# Fitting a nanobody to a phage tail assembly protein

This site on a phage tail assembly protein from Marinobacter sp. poses a problem of mixed chemistry. Its mostly helical surface sets aromatic and aliphatic side chains among charged ones, so a binder must cover greasy patches without stranding polar groups. All structures here were computed, and every verdict on binding is a prediction drawn from a modelled interface, not a measurement.

Target sequence, possibly one domain of the protein: MTEDKKLILSTQKSIHKPIEIEIDGKTYQNRPLSRTTFDEVKKYEKDALKGDIEALYNQVQVLFGVPIEVLNKIDVRDINTLITYTMEQIFKSSAKTEKEKAEKNGSKPGQPSSA

Starting nanobody: QVQLQESGGGLVQPGGSLRLSCAASGSIPSNTILGWYRQAPGKQRELVAAILGMTWTYYADSVKGRFTISRDNAKNTVYLQMNSLKPEDTAVYYCTAHNLDTDVSYWGQGTQVTVSS

Predicted starting complex, target first:
């Protein structure tokens, strides 16, 4: 008796737990963290480096699909908080994944130097 | 396929500075987190700093204000500028690349940083 499993993927939803935000009682989730999504986010990178506020709003719209007319009503400091929160969730999820791989693998990619 | 090579580690006095470099070979997709982990003897490996794109950065609380991660896309290189070093920063530092879509990760071999009088 064999258990058949297959990995089911979607271009519309990740198999990983999404990052959720709530604005005025409505929940939004991030798009898949794909090359396509981050290529779009990257288009605003130069302007974001210069402190262009519009770039920040556009990055949120690309990532979460929040209509721009909703975002335009949000305090710019709260937009910055949202981006910081999102980055923290992404990086912490990545760190958690690496920890889980190390526990399953039982070995480390790098080896400590002998003393 | 991505290969990562760290450099810039060494012995430094407390309060000193080091700059780690990580040269990447191969194509790095835009949805890849580049970062630095460290592992001290007898401790679990910990994320120190990470960057996604050019502007999305993360720092562990223990290094905020002292360490700066940056990236040079033309050289396909990520940097960790470490200032105001403390003995507790002593560890092997690993460069990493983690693709958010595939969960595939690449690791360098590590570079030793020792902060001692």

Numbering runs sequentially along each chain rather than following an antibody scheme. Each design was built on the best one so far, called the parent.

## 1. CDR3, position 103

The first design put tyrosine in place of Asp103, which hydrogen-bonded to the target's His16 and, through its own backbone, to Lys101. Predicted affinity decreased. No reliable pose emerged, so the cause remained uncertain.

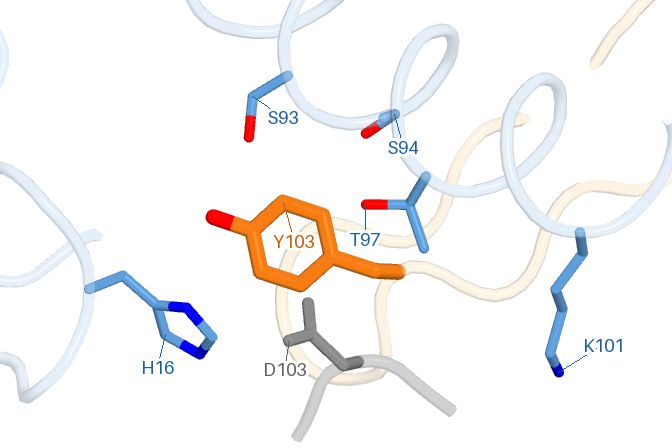
Tyrosine for Asp103 near target His16 and Lys101, with the old side chain gray, the new one orange and target residues blue. Only one of the repeated predictions is pictured each time, with dashes for its possible hydrogen bonds; some don't hold up in repeat predictions, and the text doesn't count them.

## 2. CDR2, position 52

Proline went in place of Leu52, which lay against the target's Phe38 and Phe91. By the model, binding became far less likely. The complex could not be placed with confidence, but proline's rigid backbone may have distorted the loop.

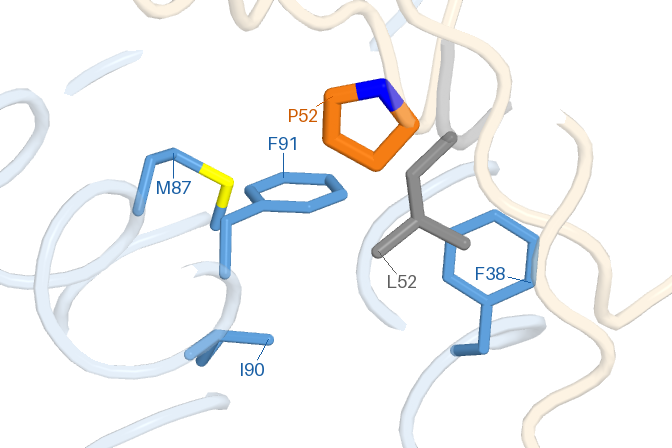
Proline for Leu52 near target Phe38 and Phe91.

## 3. CDR2, position 52

Tryptophan in place of Leu52 offered the same phenylalanines a large ring. Predicted affinity fell. The ring touched target Phe38 and Met87, while binder Ser30 lost its bond to target Asp39, suggesting that the bulk disturbed neighbouring CDR1.

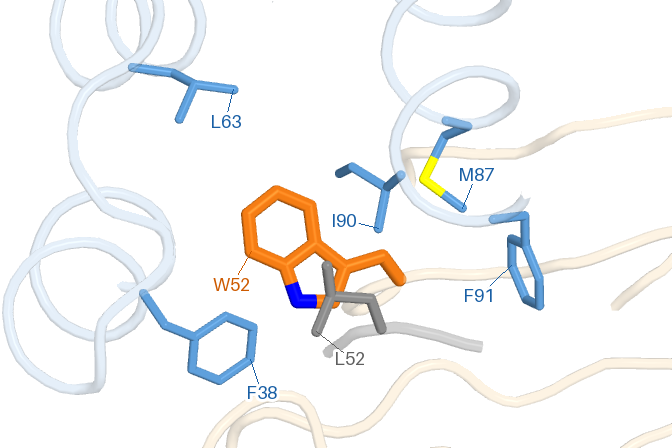
Tryptophan for Leu52 near target Phe38, Met87 and Phe91.

## 4. CDR1, position 31

Glutamine was tried in place of Asn31, which hydrogen-bonded to the backbone of target Leu33 and touched Ser34, Arg35 and Phe38. The design was less likely to bind, by the model. Only the Phe38 contact survived, perhaps because the longer side chain misplaced the amide.

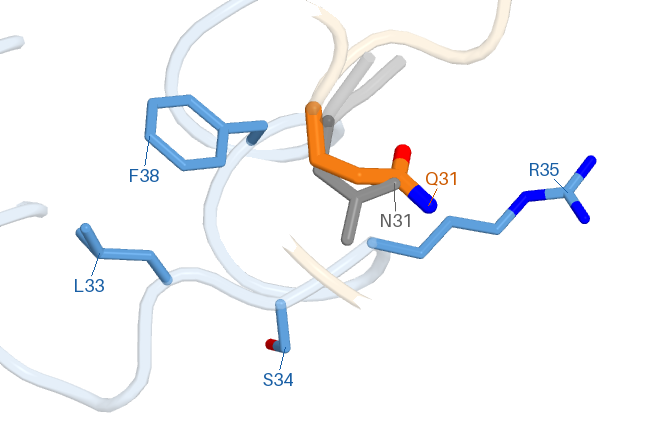
Glutamine for Asn31 beside target Leu33, Ser34, Arg35 and Phe38.

## 5. CDR1, position 30

This design had glutamine in place of Ser30, which touched target Phe38 and hydrogen-bonded to Asp39 and the Arg35 backbone. Predicted affinity dropped. Without a dependable pose, disruption of those bonds was only a guess.

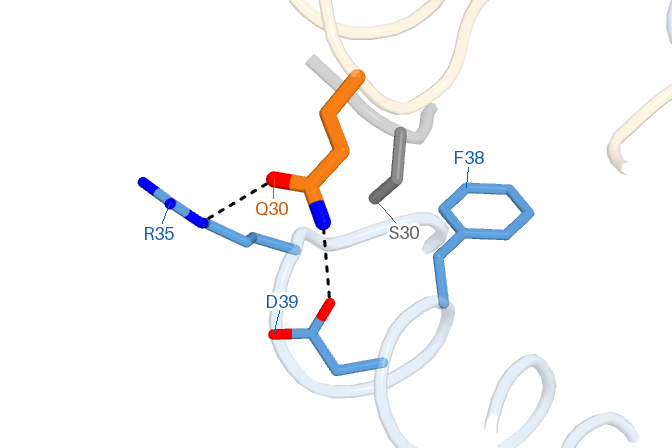
Glutamine for Ser30 near target Arg35, Phe38 and Asp39.

## 6. CDR2, position 53

Leucine came in place of Gly53, which only grazed the target's Glu45. Predicted affinity increased, and this design became the parent. The leucine nestled against target Phe38, Val41 and Lys42, probably covering nonpolar surface that glycine had left bare.

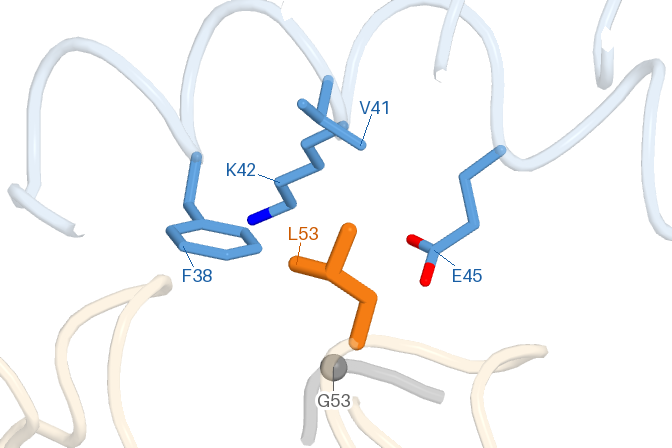
Leucine for Gly53 among target Phe38, Val41, Lys42 and Glu45.

## 7. CDR1, position 31

Aspartate in place of Asn31 put a charge on the residue bonded to the target's Leu33 backbone. The model made binding less likely. A salt bridge formed with target Arg35, but the backbone bond vanished, as did binder His98's bond to target Ser94. A carboxylate cannot donate a hydrogen bond, and the new charge pair apparently did not compensate.

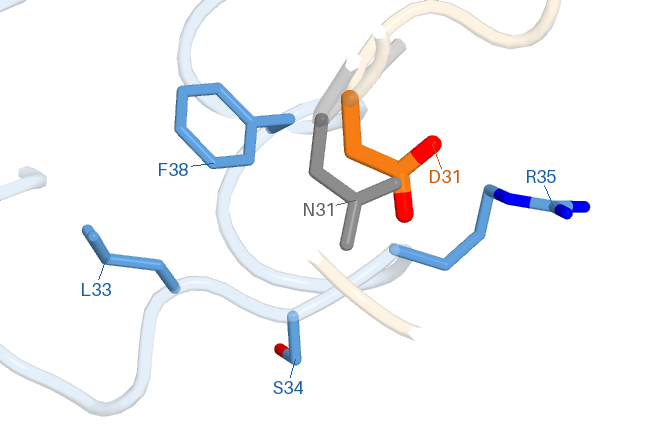
Aspartate for Asn31 beside target Leu33 and Arg35.

## 8. CDR1, position 31

Next came tryptophan in place of Asn31, against the same stretch from target Leu33 to Phe38. Predicted affinity was about unchanged, and the parent was kept. In a shifted pose, tryptophan bonded to the backbone of target Leu33 and Ser34 and touched Thr37 and Phe38. These gains may have been offset when binder Pro29 left target Arg35 and binder Ser30 released target Asp39.

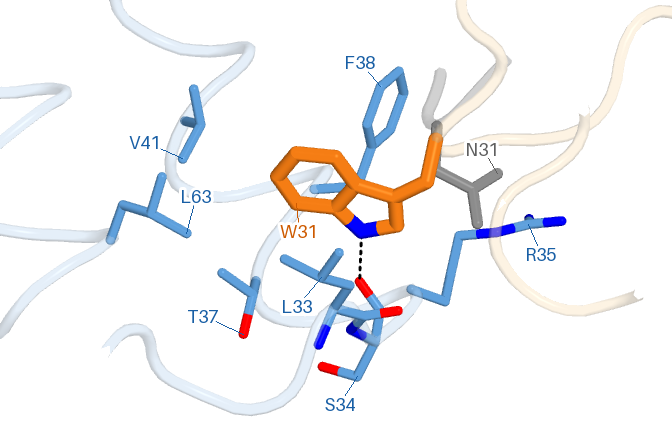
Tryptophan for Asn31 beside target Leu33, Ser34, Thr37 and Phe38.

## 9. CDR2, position 52

Phenylalanine stood in place of Leu52, which in this parent touched target Phe38 and Met87. Predicted affinity declined. The ring kept both partners, but the pose moved and binder Pro29 and Ser30 lost contacts. As with tryptophan here, extra bulk seemed to come at CDR1's expense.

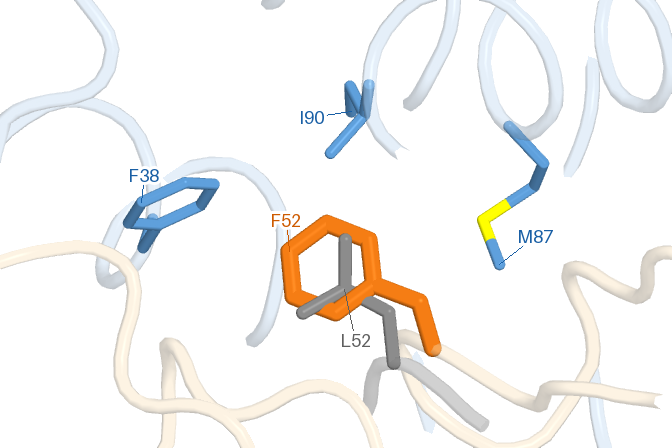
Phenylalanine for Leu52 near target Phe38 and Met87.

## 10. CDR2, position 55

Tyrosine was placed where Thr55 had rested against target Leu49. By the model, binding was about as likely as before, so the parent stayed. Tyrosine also reached target Glu45 and Ala48 and hydrogen-bonded to Gln59. The contacts did not explain why this wider footprint brought no gain.

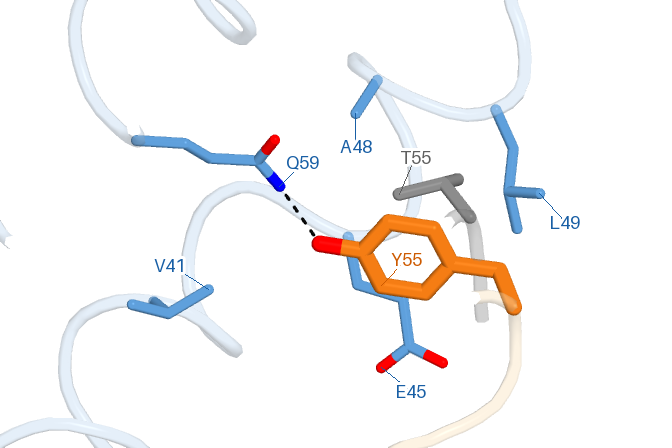
Tyrosine for Thr55 near target Glu45, Ala48, Leu49 and Gln59.

## 11. CDR3, position 98

The substitution was phenylalanine in place of His98, which hydrogen-bonded to target Ser94. Predicted affinity rose, and the change was carried forward. The bond was gone, but the ring lay along target Ser94, Thr97 and Glu98. Broader packing against this helix probably outweighed the polar link.

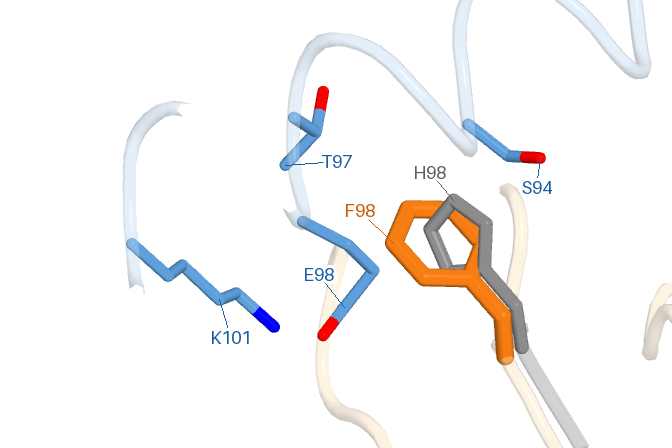
Phenylalanine for His98 against target Ser94, Thr97 and Glu98.

## 12. CDR2 and CDR3, positions 54, 55 and 101

This design combined alanine in place of Met54, asparagine in place of Thr55 and glutamate in place of Asp101. On the target, methionine had touched Glu45 and Leu49, threonine had touched Ala48 and Leu49, and aspartate had only brushed His16, Leu33 and Ser34. The design was more likely to bind, by the model, and became the parent.

Alanine preserved methionine's contacts, including a bond from its own backbone to target Glu45. Asparagine bonded to target Gln59, while glutamate reached Ser34 and bonded to the Arg35 backbone. Framework Asn73 also gained a bond to target Glu45. The added hydrogen bonds may have helped, but no single substitution could be credited.

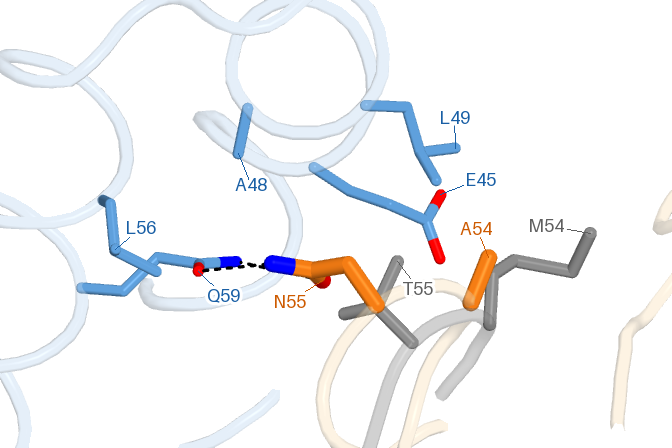
Asparagine for Thr55 and alanine for Met54 near target Glu45, Leu49 and Gln59.

## 13. CDR1, position 30

Glutamine in place of Ser30 was tried on the new parent, where serine bonded to target Asp39 and the backbone of Arg35 and Asp39. Predicted affinity decreased. Glutamine touched only target Lys42, suggesting that these close bonds needed a short side chain.

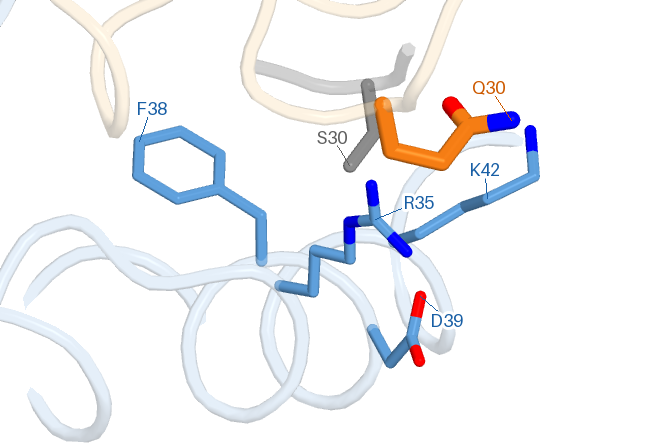
Glutamine for Ser30 near target Arg35, Asp39 and Lys42.

## 14. CDR3, position 100

Phenylalanine went in place of Leu100, which sat among target Leu33, Phe38 and Ile90. Predicted affinity fell sharply. The ring lost Phe38, and binder Glu101, Asp103 and Ser105 each gave up contact with a target residue. A poorly fitting ring may have displaced the loop.

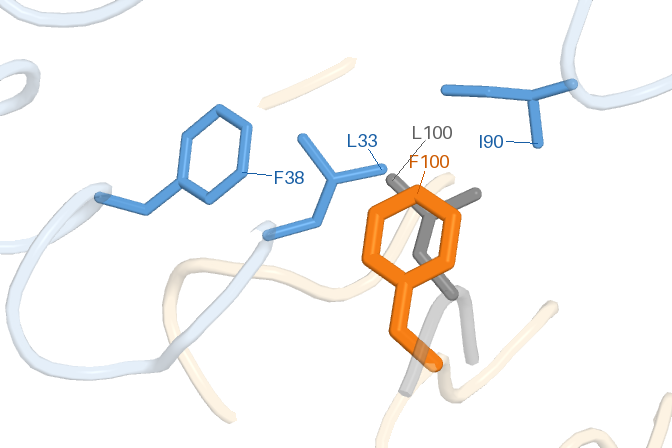
Phenylalanine for Leu100 among target Leu33, Phe38 and Ile90.

## 15. CDR3, position 101

Histidine was tried in place of Glu101, which touched target Ser34 and bonded to the Arg35 backbone. By the model, this design was much less likely to bind. Histidine found no lasting partner, the pose shifted, and binder Asn31 lost its bond to target Leu33. Glutamate had probably helped to anchor this edge.

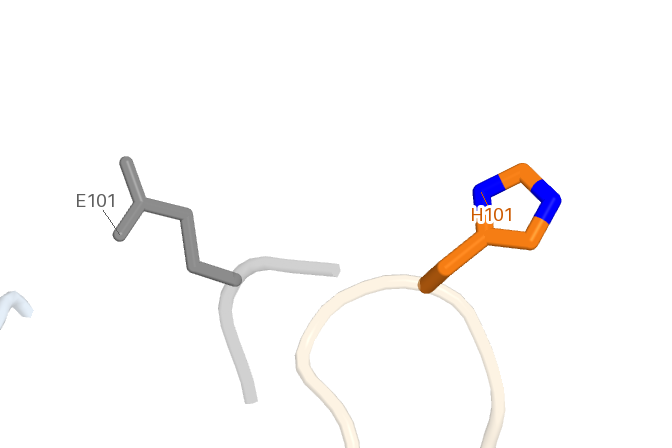
Histidine for Glu101, with the old binder laid onto the new pose and no target residue near enough to draw.

## 16. CDR3, position 102

Isoleucine came in place of Thr102, which had no persistent contact with the target. Predicted affinity decreased greatly. Isoleucine had none either, and although binder Leu100 parted from target Leu33, binder Glu101 gained a salt bridge to target Arg35. These mixed changes did not explain so large a drop.

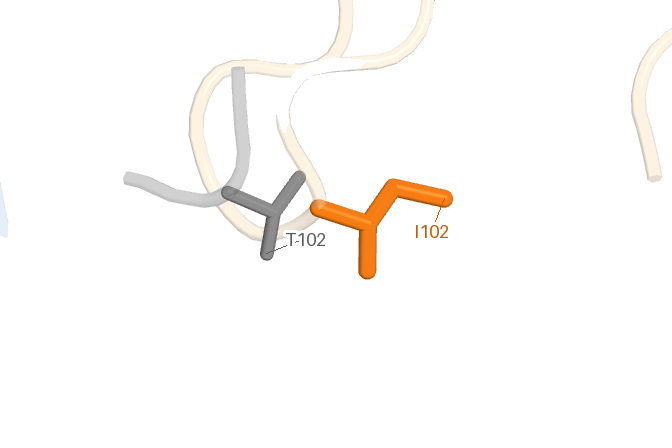
Isoleucine for Thr102, with no target residue near enough to draw.

## 17. CDR1, position 33

The design carried leucine in place of the binder's Ile33, which touched target Ile90 and Phe91. Predicted affinity increased, giving a new parent. Leucine kept only Ile90, while binder Phe98 regained target Thr97 and Glu98. Moving the side-chain branch may have let CDR3 settle, though losses elsewhere left the reason unclear.

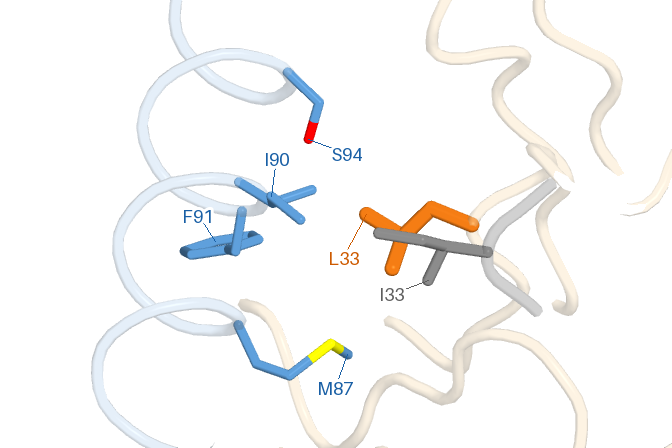
Leucine for binder Ile33 near target Ile90 and Phe91.

## 18. CDR1, position 31

Serine went in place of Asn31, still bonded to the target's Leu33 backbone and touching Ser34, Arg35 and Phe38. Binding became far less likely, by the model. Serine kept only Phe38, and binder Ser30 lost its bonds to the target backbone. Of the replacements here, only tryptophan had both reached the Leu33 backbone and matched its parent, suggesting that this bond mattered.

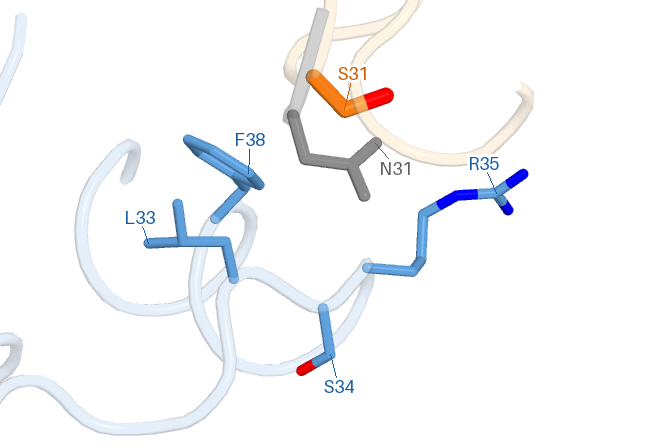
Serine for Asn31 beside target Leu33, Ser34, Arg35 and Phe38.

## 19. CDR3, position 103

Glycine stood in place of Asp103, which touched target Thr97 and bonded through its own backbone to Lys101. Predicted affinity dropped steeply. That bond remained, but the Thr97 contact went, and binder Leu33, Tyr37 and Tyr58 also lost contacts. Since tyrosine had also lowered predicted affinity, aspartate may have helped to shape the loop.

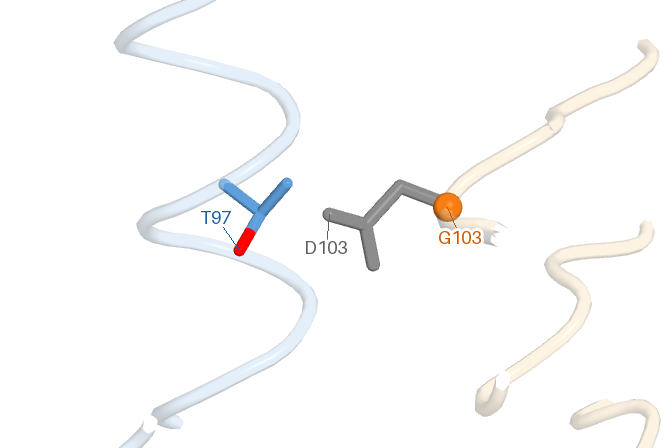
Glycine for Asp103 near target Thr97.

## What this target wants

Design 17 was the best overall, with a confidently modelled interface and far higher predicted affinity than the start. It carried Leu33, Leu53, Ala54, Asn55, Phe98 and Glu101.

Final nanobody: QVQLQESGGGLVQPGGSLRLSCAASGSIPSNTLLGWYRQAPGKQRELVAAILLANWTYYADSVKGRFTISRDNAKNTVYLQMNSLKPEDTAVYYCTAFNLETDVSYWGQGTQVTVSS

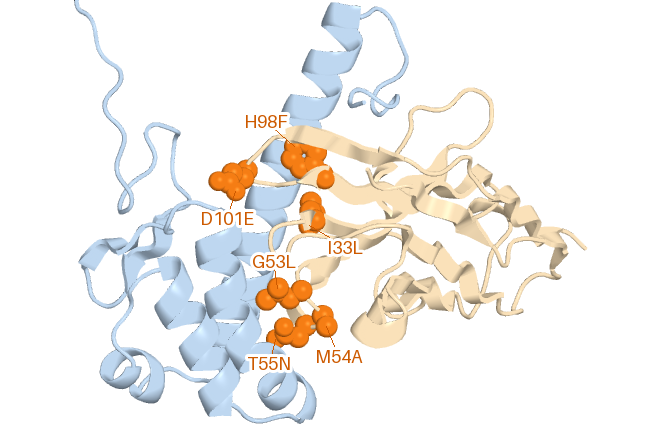
The final complex, with the target pale blue, the binder pale orange and side chains that differ from the start as orange spheres.

The predictions favor leucine at binder positions 52, 53, 100 and 33, around the nonpolar surface of target Phe38, Val41, Met87 and Ile90. They favor phenylalanine at 98, against the helix bearing target Ser94. Binder Trp56, never varied, covered a neighbouring patch that included target Leu63 and Ile83.

Along the target's Leu33 to Asp39 stretch, they favor well-placed hydrogen bonds, especially to the backbone, from binder Ser30, Asn31 and Glu101. Ala54 and Asn55 were supported only together with Glu101.

The predictions argue against aromatic rings at binder positions 52 and 100, proline at 52, glutamine at 30, histidine at 101, and trading the backbone bond at 31 for a salt bridge. They also favor leaving Thr102 and Asp103 alone, even though the threonine made no lasting contact with the target.